# Antibody mutations against a bacterial glutaredoxin-like protein

The binder covered a methionine-bearing helix and loop on a bacterial TM0996/MTH895 family glutaredoxin-like protein, along with a neighbouring, more polar patch.

Target sequence: MEIKVLGTGCNNCKKTKAVVADAIKELGLDVAVTEVQDIPSIMAYGVMSTPAIVIDEKVVSTGRVPAKSQVIQMIRQAS

Starting antibody Fv: VH: EVTLKESGPALVKPTQTLTLTCTFSGFSATDDHNGVGWIRQPPGKALEWLANIAVKVPDAYNPSLKNRLTISKDTSKNQVVLTMTNMDPVDTATYYCARITMIAGDVWGQGTMVTVSS VL: DIQMTQSPSSLSASVGDRVTITCLASEDIDIFLAWYQQKPGKAPKLLIYAASTLQSGVPSRFSGSGSGTDYTLTISSLQPEDFATYYCQQNYDEYPTFGGGTKVEIK

Computed backbone of the complex, before any changes:
């Protein structure tokens, strides 16, 4: 399982990375989170807004900071 | 060489459904890097975003209009279709389609004027 | 929703003038702000994206600046073809919004 956070390093991007890390920890997973920050690479995922969460190359969230419970659900559905 | 062109009726009666087609060339409807958006402009007024469609994300709609709007695409024809239900004279505007990315609408169609009147 | 407040709503200027238009976002939009030019009867034309990057083919007299909530479009020496209406747009969230426009008129 590969998890990425897309965003330029804005405040909401930082919050999203923190929420994803907390969700991984609560699930007891050993998964690294990759940040994608350069605009051309972010655009290659086809997102229309940031921050975004990508799990196994599938965009699962855009344009907001999700709740931890939502990220847990996204990770469980990708399993 | 990217072009977009709007087509549809110039006149619609109140309560009818408007259907607009955006036909584009120079990029593919399956292109992961681009989307198509619809924007309108009432005469003498500001631009108003309506809806976006892209390959990798859910369709997005202007929240104030979302119950009236449907956006779809036909990848075999390089077309995007917008429908807007229950038309009213306040919906009289020029309607544009544009190629969009997360940073801008970089190429726009010429627009099509839609008048809503009895 | 992120509201974009554009000022002034109109201005009168002469050829050669320096023109400054401002756009204020209701919340931090990072650098995800675009500027468009629109002439009567024409579609908008993208001038600037990501707050300060010129679109290809746009004259260097156009420049953009700003970050966070405050953004500025500057035309360093106004030309006859620059009399138009200018719009800012945020692309930060999934619900893009436009400013109300600034009409630049010949004095």
């Amino acid at each position: 399982m590969e998890i990425k956070v897309l965003g330029t390093g804005c405040n909401n991007c930082k919050k999203t990375k923190a929420v994803v890390a907390d969700a991984i920890k609560e699930l007891g997973l050993d998964v690294a989170v990759t940040e994608v920050q350069d605009i051309p690479s972010i655009m290659a995922y086809g997102v229309m807004s940031t921050p975004a969460i990508v799990i196994d190359e599938k965009v699962v969230s855009t344009g907001r900071v999700p709740a931890k419970s939502q990220v847990i659900q996204m990770i469980r559905q990708a399993s | 060489e990217v072009t977009l062109k709007e087509s549809g009726p110039a006149l619609v009666k109140p309560t009818q459904t408007l259907t607009l087609t955006c036909t584009f060339s120079g990029f593919s409807a399956t292109d992961d890097h681009n989307g198509v958006g619809w924007i309108r402009q009432p005469p003498g007024k500001a631009l108003e975003w309506l809806a976006n469609i892209a390959v990798k994300v859910p369709d997005a709609y202007n929240p104030s209009l979302k119950n009236r709007l449907t956006i779809s695409k036909d990848t075999s024809k390089n077309q995007v279709v917008l429908t807007m239900t229950n038309m009213d004279p306040v919906d009289t505007a020029t309607y544009y389609c544009a190629r969009i990315t997360m940073i801008a609408g970089d190429v726009w169609g010429q627009g099509t004027m839609v008048t809503v009147s009895s | 929703d992120i509201q974009m407040t554009q000022s002034p709503s109109s201005l009168s200027a002469s050829v050669g003038d320096r023109v400054t238009i401002t756009c204020l976002a209701s919340e931090d939009i990072d650098i995800f702000l675009a500027w468009y030019q629109q002439k009567p009867g024409k579609a908008p034309k993208l001038l600037i994206y990501a707050a300060s990057t010129l679109q290809s083919g746009v004259p260097s007299r156009f420049s953009g600046s700003g970050s966070g909530t405050d953004y500025t479009l500057t035309i360093s020496s106004l030309q006859p073809e620059d009399f138009a209406t200018y719009y800012c747009q945020q692309n930060y969230d999934e619900y893009p919004t436009f400013g109300g426009g600034t009409k630049v008129e010949i004095k």

All structures were predicted, and each outcome came from comparing computed interfaces, with nothing measured. Binder residues are marked HC (heavy chain) or LC (light chain) and numbered sequentially along each chain; unmarked residues belong to the target. Each mutant was built on and compared with the reference, the best design up to that point.

## HC D32K, LC D30E, LC F32D

Adding HC D32K, LC D30E and LC F32D was predicted to weaken binding. LC D30 had hydrogen-bonded to T8 and rested against C10, while LC F32 covered T8. The mutant could not be placed reliably, but replacing that ring with a carboxylate may have cost useful packing.

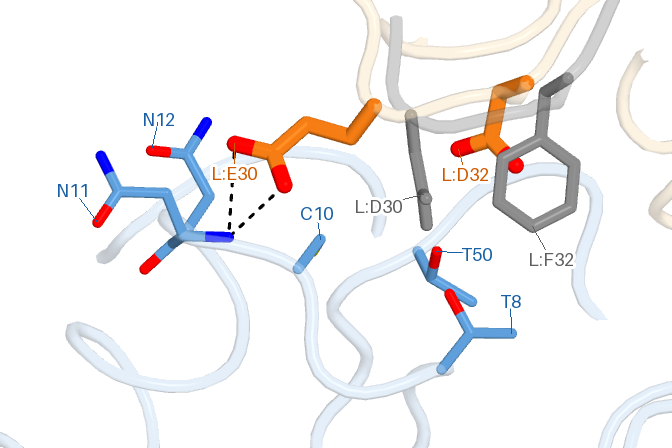
LC D30E and LC F32D near T8 and C10, with old side chains gray, new ones orange and target residues blue. Only one of the repeated predictions is pictured each time, with dashes for its possible hydrogen bonds; a bond that most other predictions lack is treated as absent in the text.

## HC T101E, LC F32L

With HC T101E and LC F32L, modelled binding got worse. The original residues had met M43 and T8, respectively. The new arrangement was uncertain, though a charge beside methionine and a smaller cover for T8 were both plausible costs.

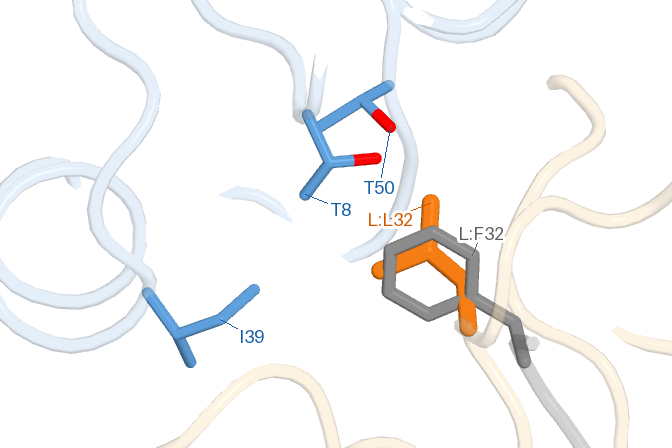
LC F32L beside T8, I39 and T50.

## HC D32V, HC M102L

The computed effect of HC D32V and HC M102L was roughly neutral, so neither was kept. In CDR-H3, leucine retained methionine's contacts with I42, M43 and M48, lost I39, V47 and T50, and gained S49. It apparently preserved the essential hydrophobic packing, while HC V32 only grazed the target.

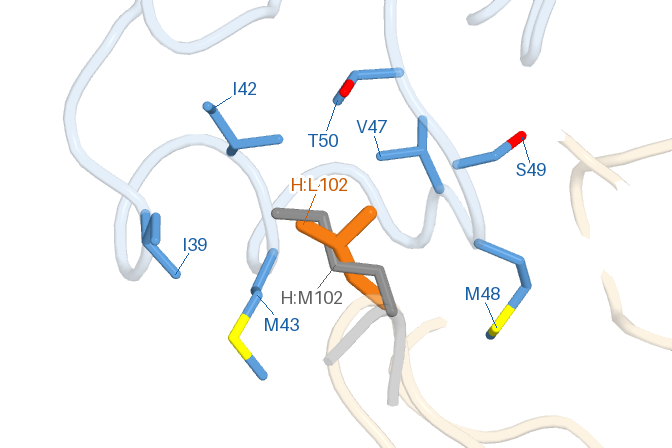
HC M102L among I42, M43, M48 and S49.

## HC G35W, HC M102L, LC D93N

Relative to the reference, HC G35W, HC M102L and LC D93N weakened the predicted interaction. HC G35 had skimmed M48, and LC D93 had brushed S49 and G63. Tryptophan may have been too bulky, but without a dependable structure the cause stayed open.

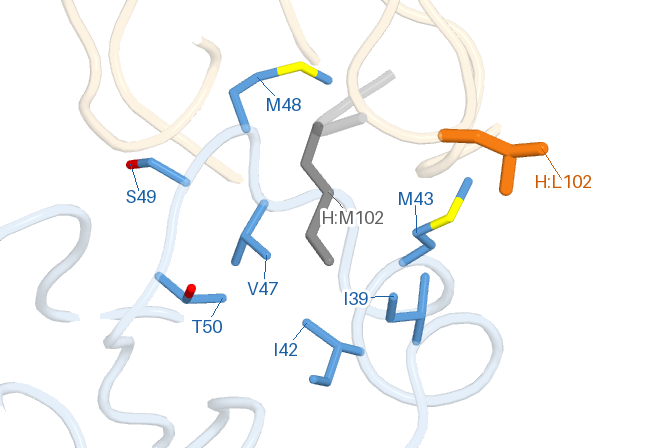
HC M102L near M43 and M48, with the mutant laid onto the reference pose.

## HC D32N, HC I103G, LC Y92H

For predicted binding, HC D32N, HC I103G and LC Y92H were detrimental. HC I103 had leaned on M43, while LC Y92 touched C10 and hydrogen-bonded to N12. The complex was poorly defined; glycine presumably gave up packing, and histidine may have fallen short of N12.

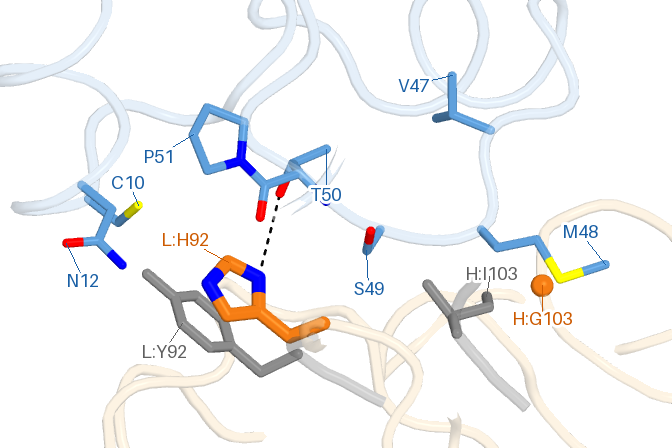
LC Y92H and HC I103G with C10, N12 and M48.

## HC H33R, HC N34I, HC M102L

Adding HC H33R, HC N34I and HC M102L was predicted to make binding far tighter, and this mutant became the reference. In CDR-H1, arginine met A44 as histidine had, and isoleucine remained marginal to M48. HC L102 lay against I42, M43, V47, M48 and S49, while HC I100 lost M48. These contacts did not explain so large a gain.

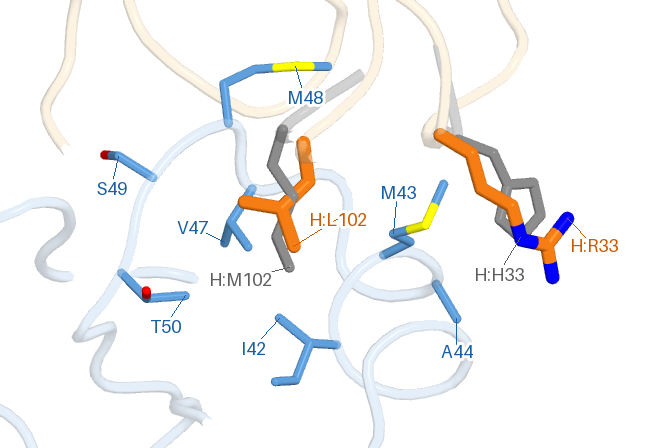
HC M102L and HC H33R around M43, A44 and M48.

## HC R33K, HC L102E, LC D93Y

When it came to HC R33K, HC L102E and LC D93Y, computed binding got far worse. No trustworthy placement emerged. HC L102 had occupied a largely hydrophobic patch around M43 and M48, where glutamate would probably shed water without finding a compensating charge.

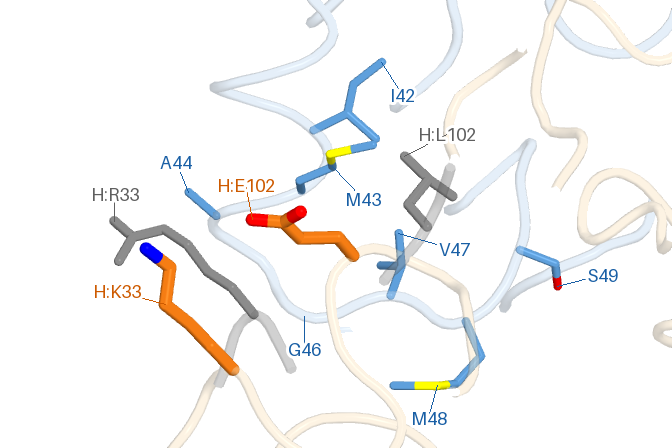
HC L102E and HC R33K near M43, A44 and M48.

## HC R33N, HC L102D, LC D93G

The predicted effect of HC R33N, HC L102D and LC D93G was strongly negative. The binding geometry was again unresolved. An acid in place of HC L102 remained a likely cause, although shortening HC R33 could also have cost the A44 contact.

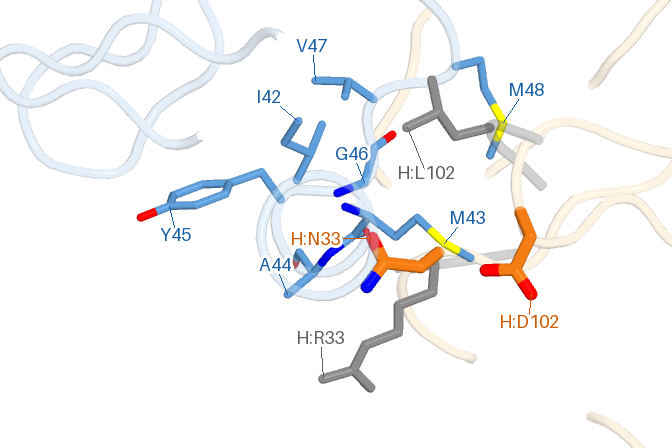
HC L102D and HC R33N near M43, A44 and M48, laid onto the reference pose.

## HC T101L, LC D30W

Against the reference, HC T101L and LC D30W made the modelled interaction much weaker. HC T101 had adjoined M43, and LC D30 had hydrogen-bonded to T8. The new contacts were unclear, but added bulk or the missing carboxylate could have disrupted that fit.

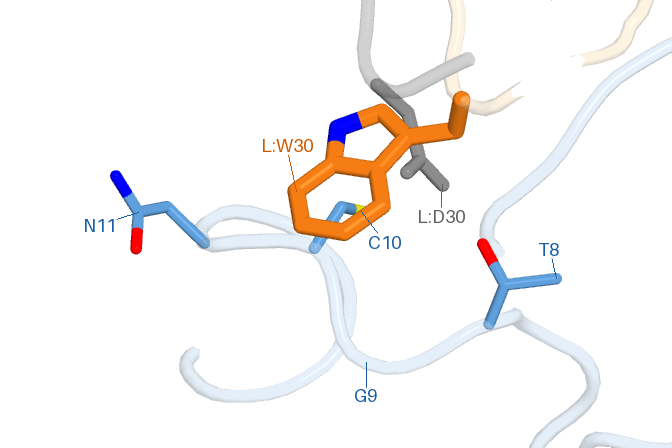
LC D30W beside T8, G9, C10 and N11.

## LC F32S, LC Y92E

As far as predicted binding went, LC F32S and LC Y92E were highly detrimental. They removed the aromatic residues facing T8, C10 and N12, and no convincing orientation was found. A small alcohol and an acid probably could not replace those broad surfaces.

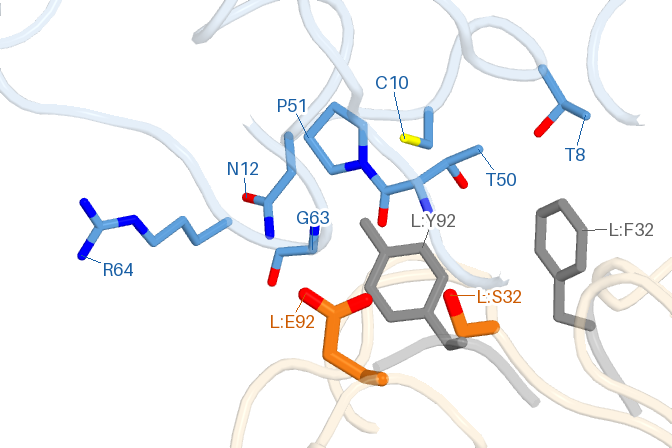
LC Y92E and LC F32S with T8, C10 and N12.

## HC R33D, LC D28S, LC Y92L

Adding HC R33D, LC D28S and LC Y92L was computed to weaken binding greatly. HC D33 lost the A44 contact, and HC T101 left M43. LC L92 kept C10 but lost the N12 hydrogen bond, and new backbone bonds with T50 apparently did not compensate. LC position 28 made no lasting contact in either form.

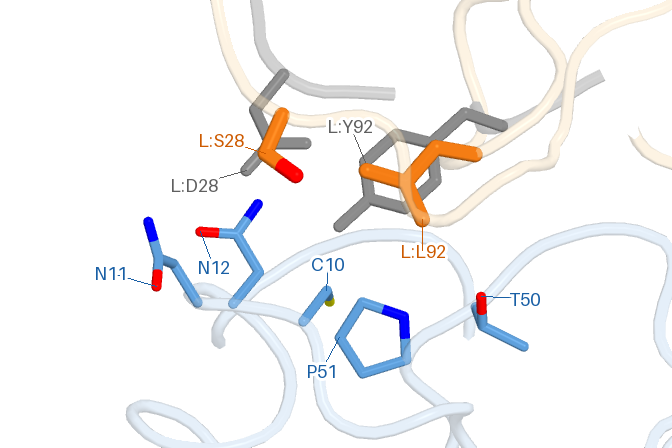
LC Y92L and LC D28S with C10, N12 and T50.

## HC I34V, LC Y92D

With HC I34V and LC Y92D, predicted binding got worse. Valine skimmed M48 as isoleucine had, whereas aspartate lost both C10 and N12, making the missing tyrosine the likelier cause. Elsewhere, HC I100 regained M48 and HC K56 lost G46.

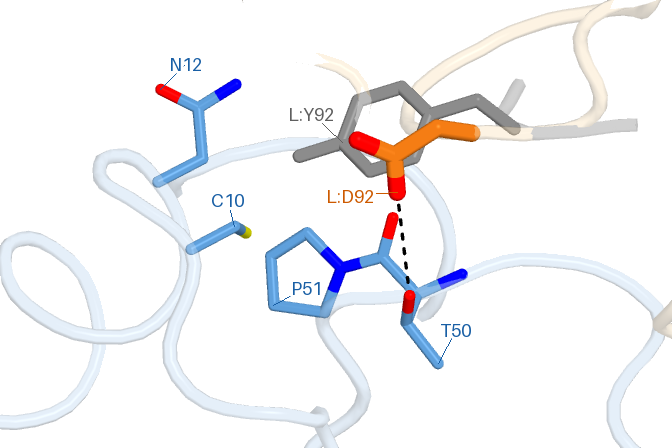
LC Y92D near C10, N12 and T50.

## HC D32W, HC K56Y

The modelled effect of HC D32W and HC K56Y was strongly negative. HC K56 had rested on G46, with HC D32 at its fringe. Large rings might have crowded this loop, although the mutant's position was too uncertain to tell.

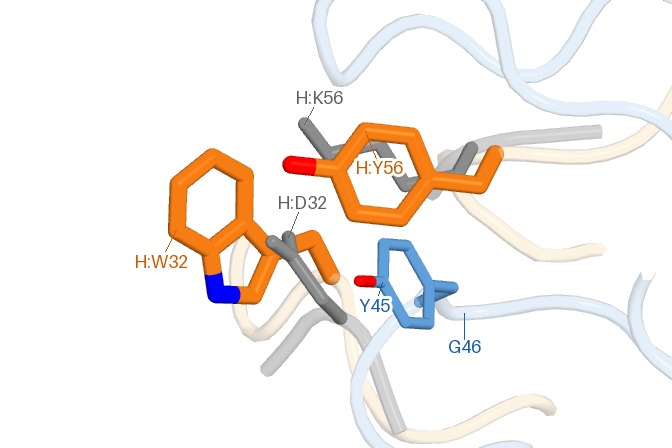
HC D32W and HC K56Y beside Y45 and G46, laid onto the reference pose.

## HC V57A, LC F32W

Relative to the reference, HC V57A and LC F32W made the predicted interaction far weaker. Alanine, like valine, only brushed the G46 to M48 stretch. Tryptophan kept T8 and reached I39, but HC K56 lost G46 and HC T101 lost M43, suggesting that the heavy chain sat less well.

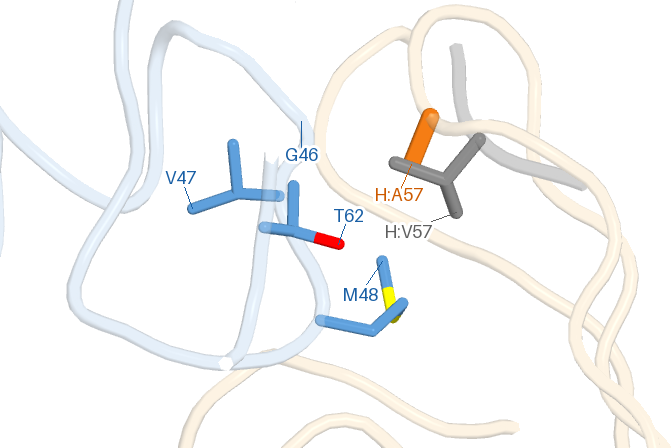
HC V57A near G46, V47, M48 and T62.

## HC D32V, HC I103L

For computed binding, HC D32V and HC I103L were beneficial, and both entered the reference. Valine settled against G46, and leucine reached I39 while keeping M43. HC R33 gained M43, though HC L102 lost V47. Broader nonpolar coverage probably helped, but neither mutation was tested alone.

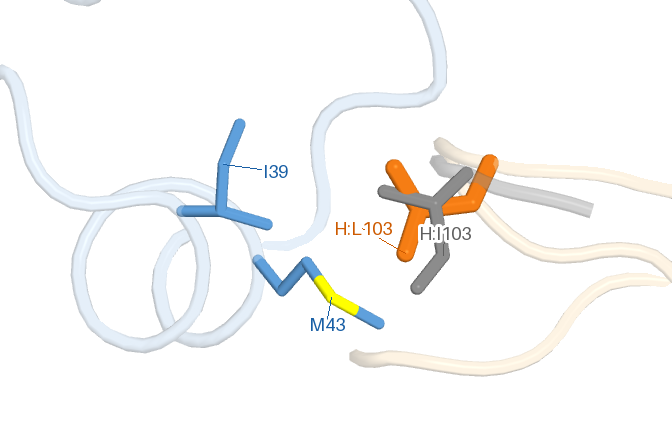
HC I103L beside I39 and M43.

## HC T101Y, LC N91F

Adding HC T101Y and LC N91F was predicted to make binding much weaker. Tyrosine lost threonine's contact with M43, and phenylalanine remained peripheral to M48. HC R33 and HC L102 also lost M43, and the latter lost I42, suggesting that the added bulk displaced the binder from the helix.

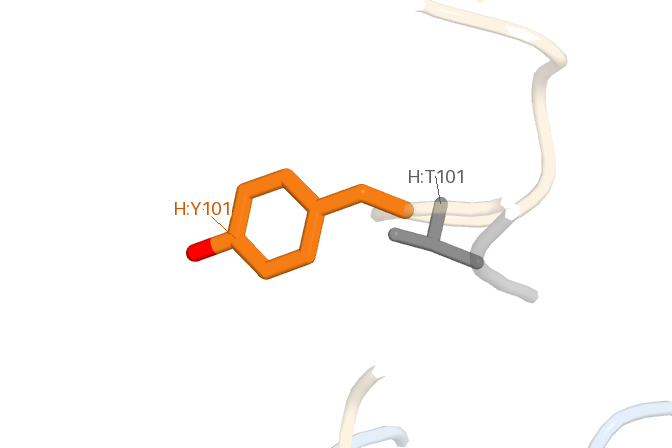
HC T101Y, with the reference binder laid onto the mutant's pose and no target residue close enough to draw.

## HC G35F, HC G105I

When it came to HC G35F and HC G105I, modelled binding got better, and both were kept. Where glycine had scarcely reached M48, phenylalanine covered G46, V47 and M48, plausibly filling a gap. Nearby, HC N52 replaced HC A54 against M48, and HC V57 replaced HC K56 against G46. HC I105 made no persistent target contact, but an indirect contribution remained possible.

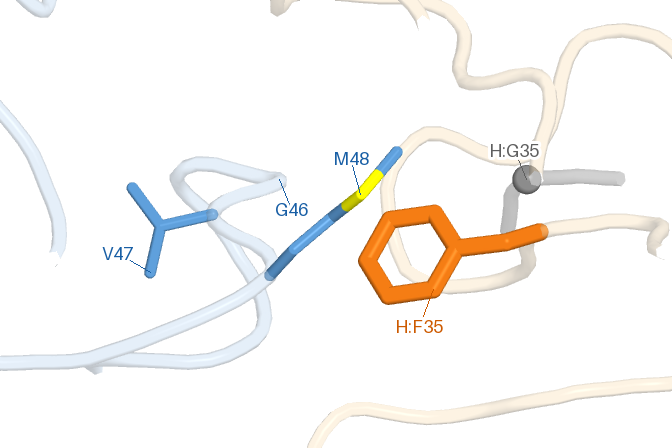
HC G35F beside G46, V47 and M48.

## HC R33Y, HC D59Y

The predicted effect of HC R33Y and HC D59Y was strongly negative. HC Y33 kept M43 and added A44, and LC E94 gained a salt bridge to R64. However, HC Y59 lost aspartate's faint contact with M48, and HC V57 lost V47 and M48. Loosening CDR-H2 may have outweighed the gains.

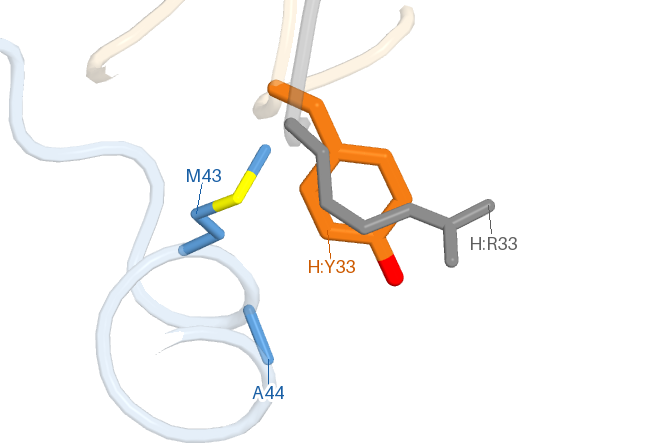
HC R33Y beside M43 and A44.

## The final design and what the target favored

The best design carried HC D32V, HC H33R, HC N34I, HC G35F, HC M102L, HC I103L and HC G105I, with the light chain unchanged. Its interface was confidently modelled, and it was predicted to bind far better than the start.

Final sequence: VH: EVTLKESGPALVKPTQTLTLTCTFSGFSATDVRIFVGWIRQPPGKALEWLANIAVKVPDAYNPSLKNRLTISKDTSKNQVVLTMTNMDPVDTATYYCARITLLAIDVWGQGTMVTVSS VL: DIQMTQSPSSLSASVGDRVTITCLASEDIDIFLAWYQQKPGKAPKLLIYAASTLQSGVPSRFSGSGSGTDYTLTISSLQPEDFATYYCQQNYDEYPTFGGGTKVEIK

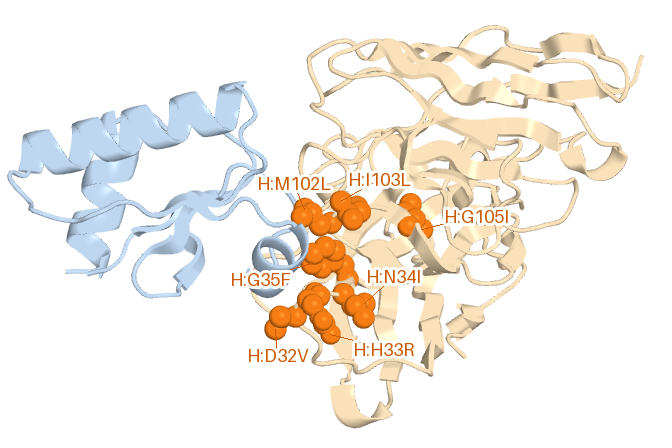
The final complex, with the target pale blue, the binder pale orange and side chains that differ from the start as orange spheres.

The predictions favored close nonpolar packing around M43 and M48. Medium-sized aliphatic residues suited the helix, with HC L102 on I42 and M43, HC L103 on I39 and HC V32 on A44, supported by HC R33 and compact HC T101 against M43. The ring of HC F35 covered G46 to M48 alongside HC V57, while HC N52 and HC A60 flanked M48.

At the polar patch, they favored aromatic surfaces and hydrogen-bonding groups: LC D30 and LC F32 at T8, LC Y92 at N12 and, in the final model, LC E94 at T62.

They disfavored mutants with acids at HC 102, replacements for LC D30, LC F32 or LC Y92, larger residues at HC 101, or tyrosines at HC 56 or HC 59. Because every mutant combined several mutations, these preferences for individual positions remained inferences.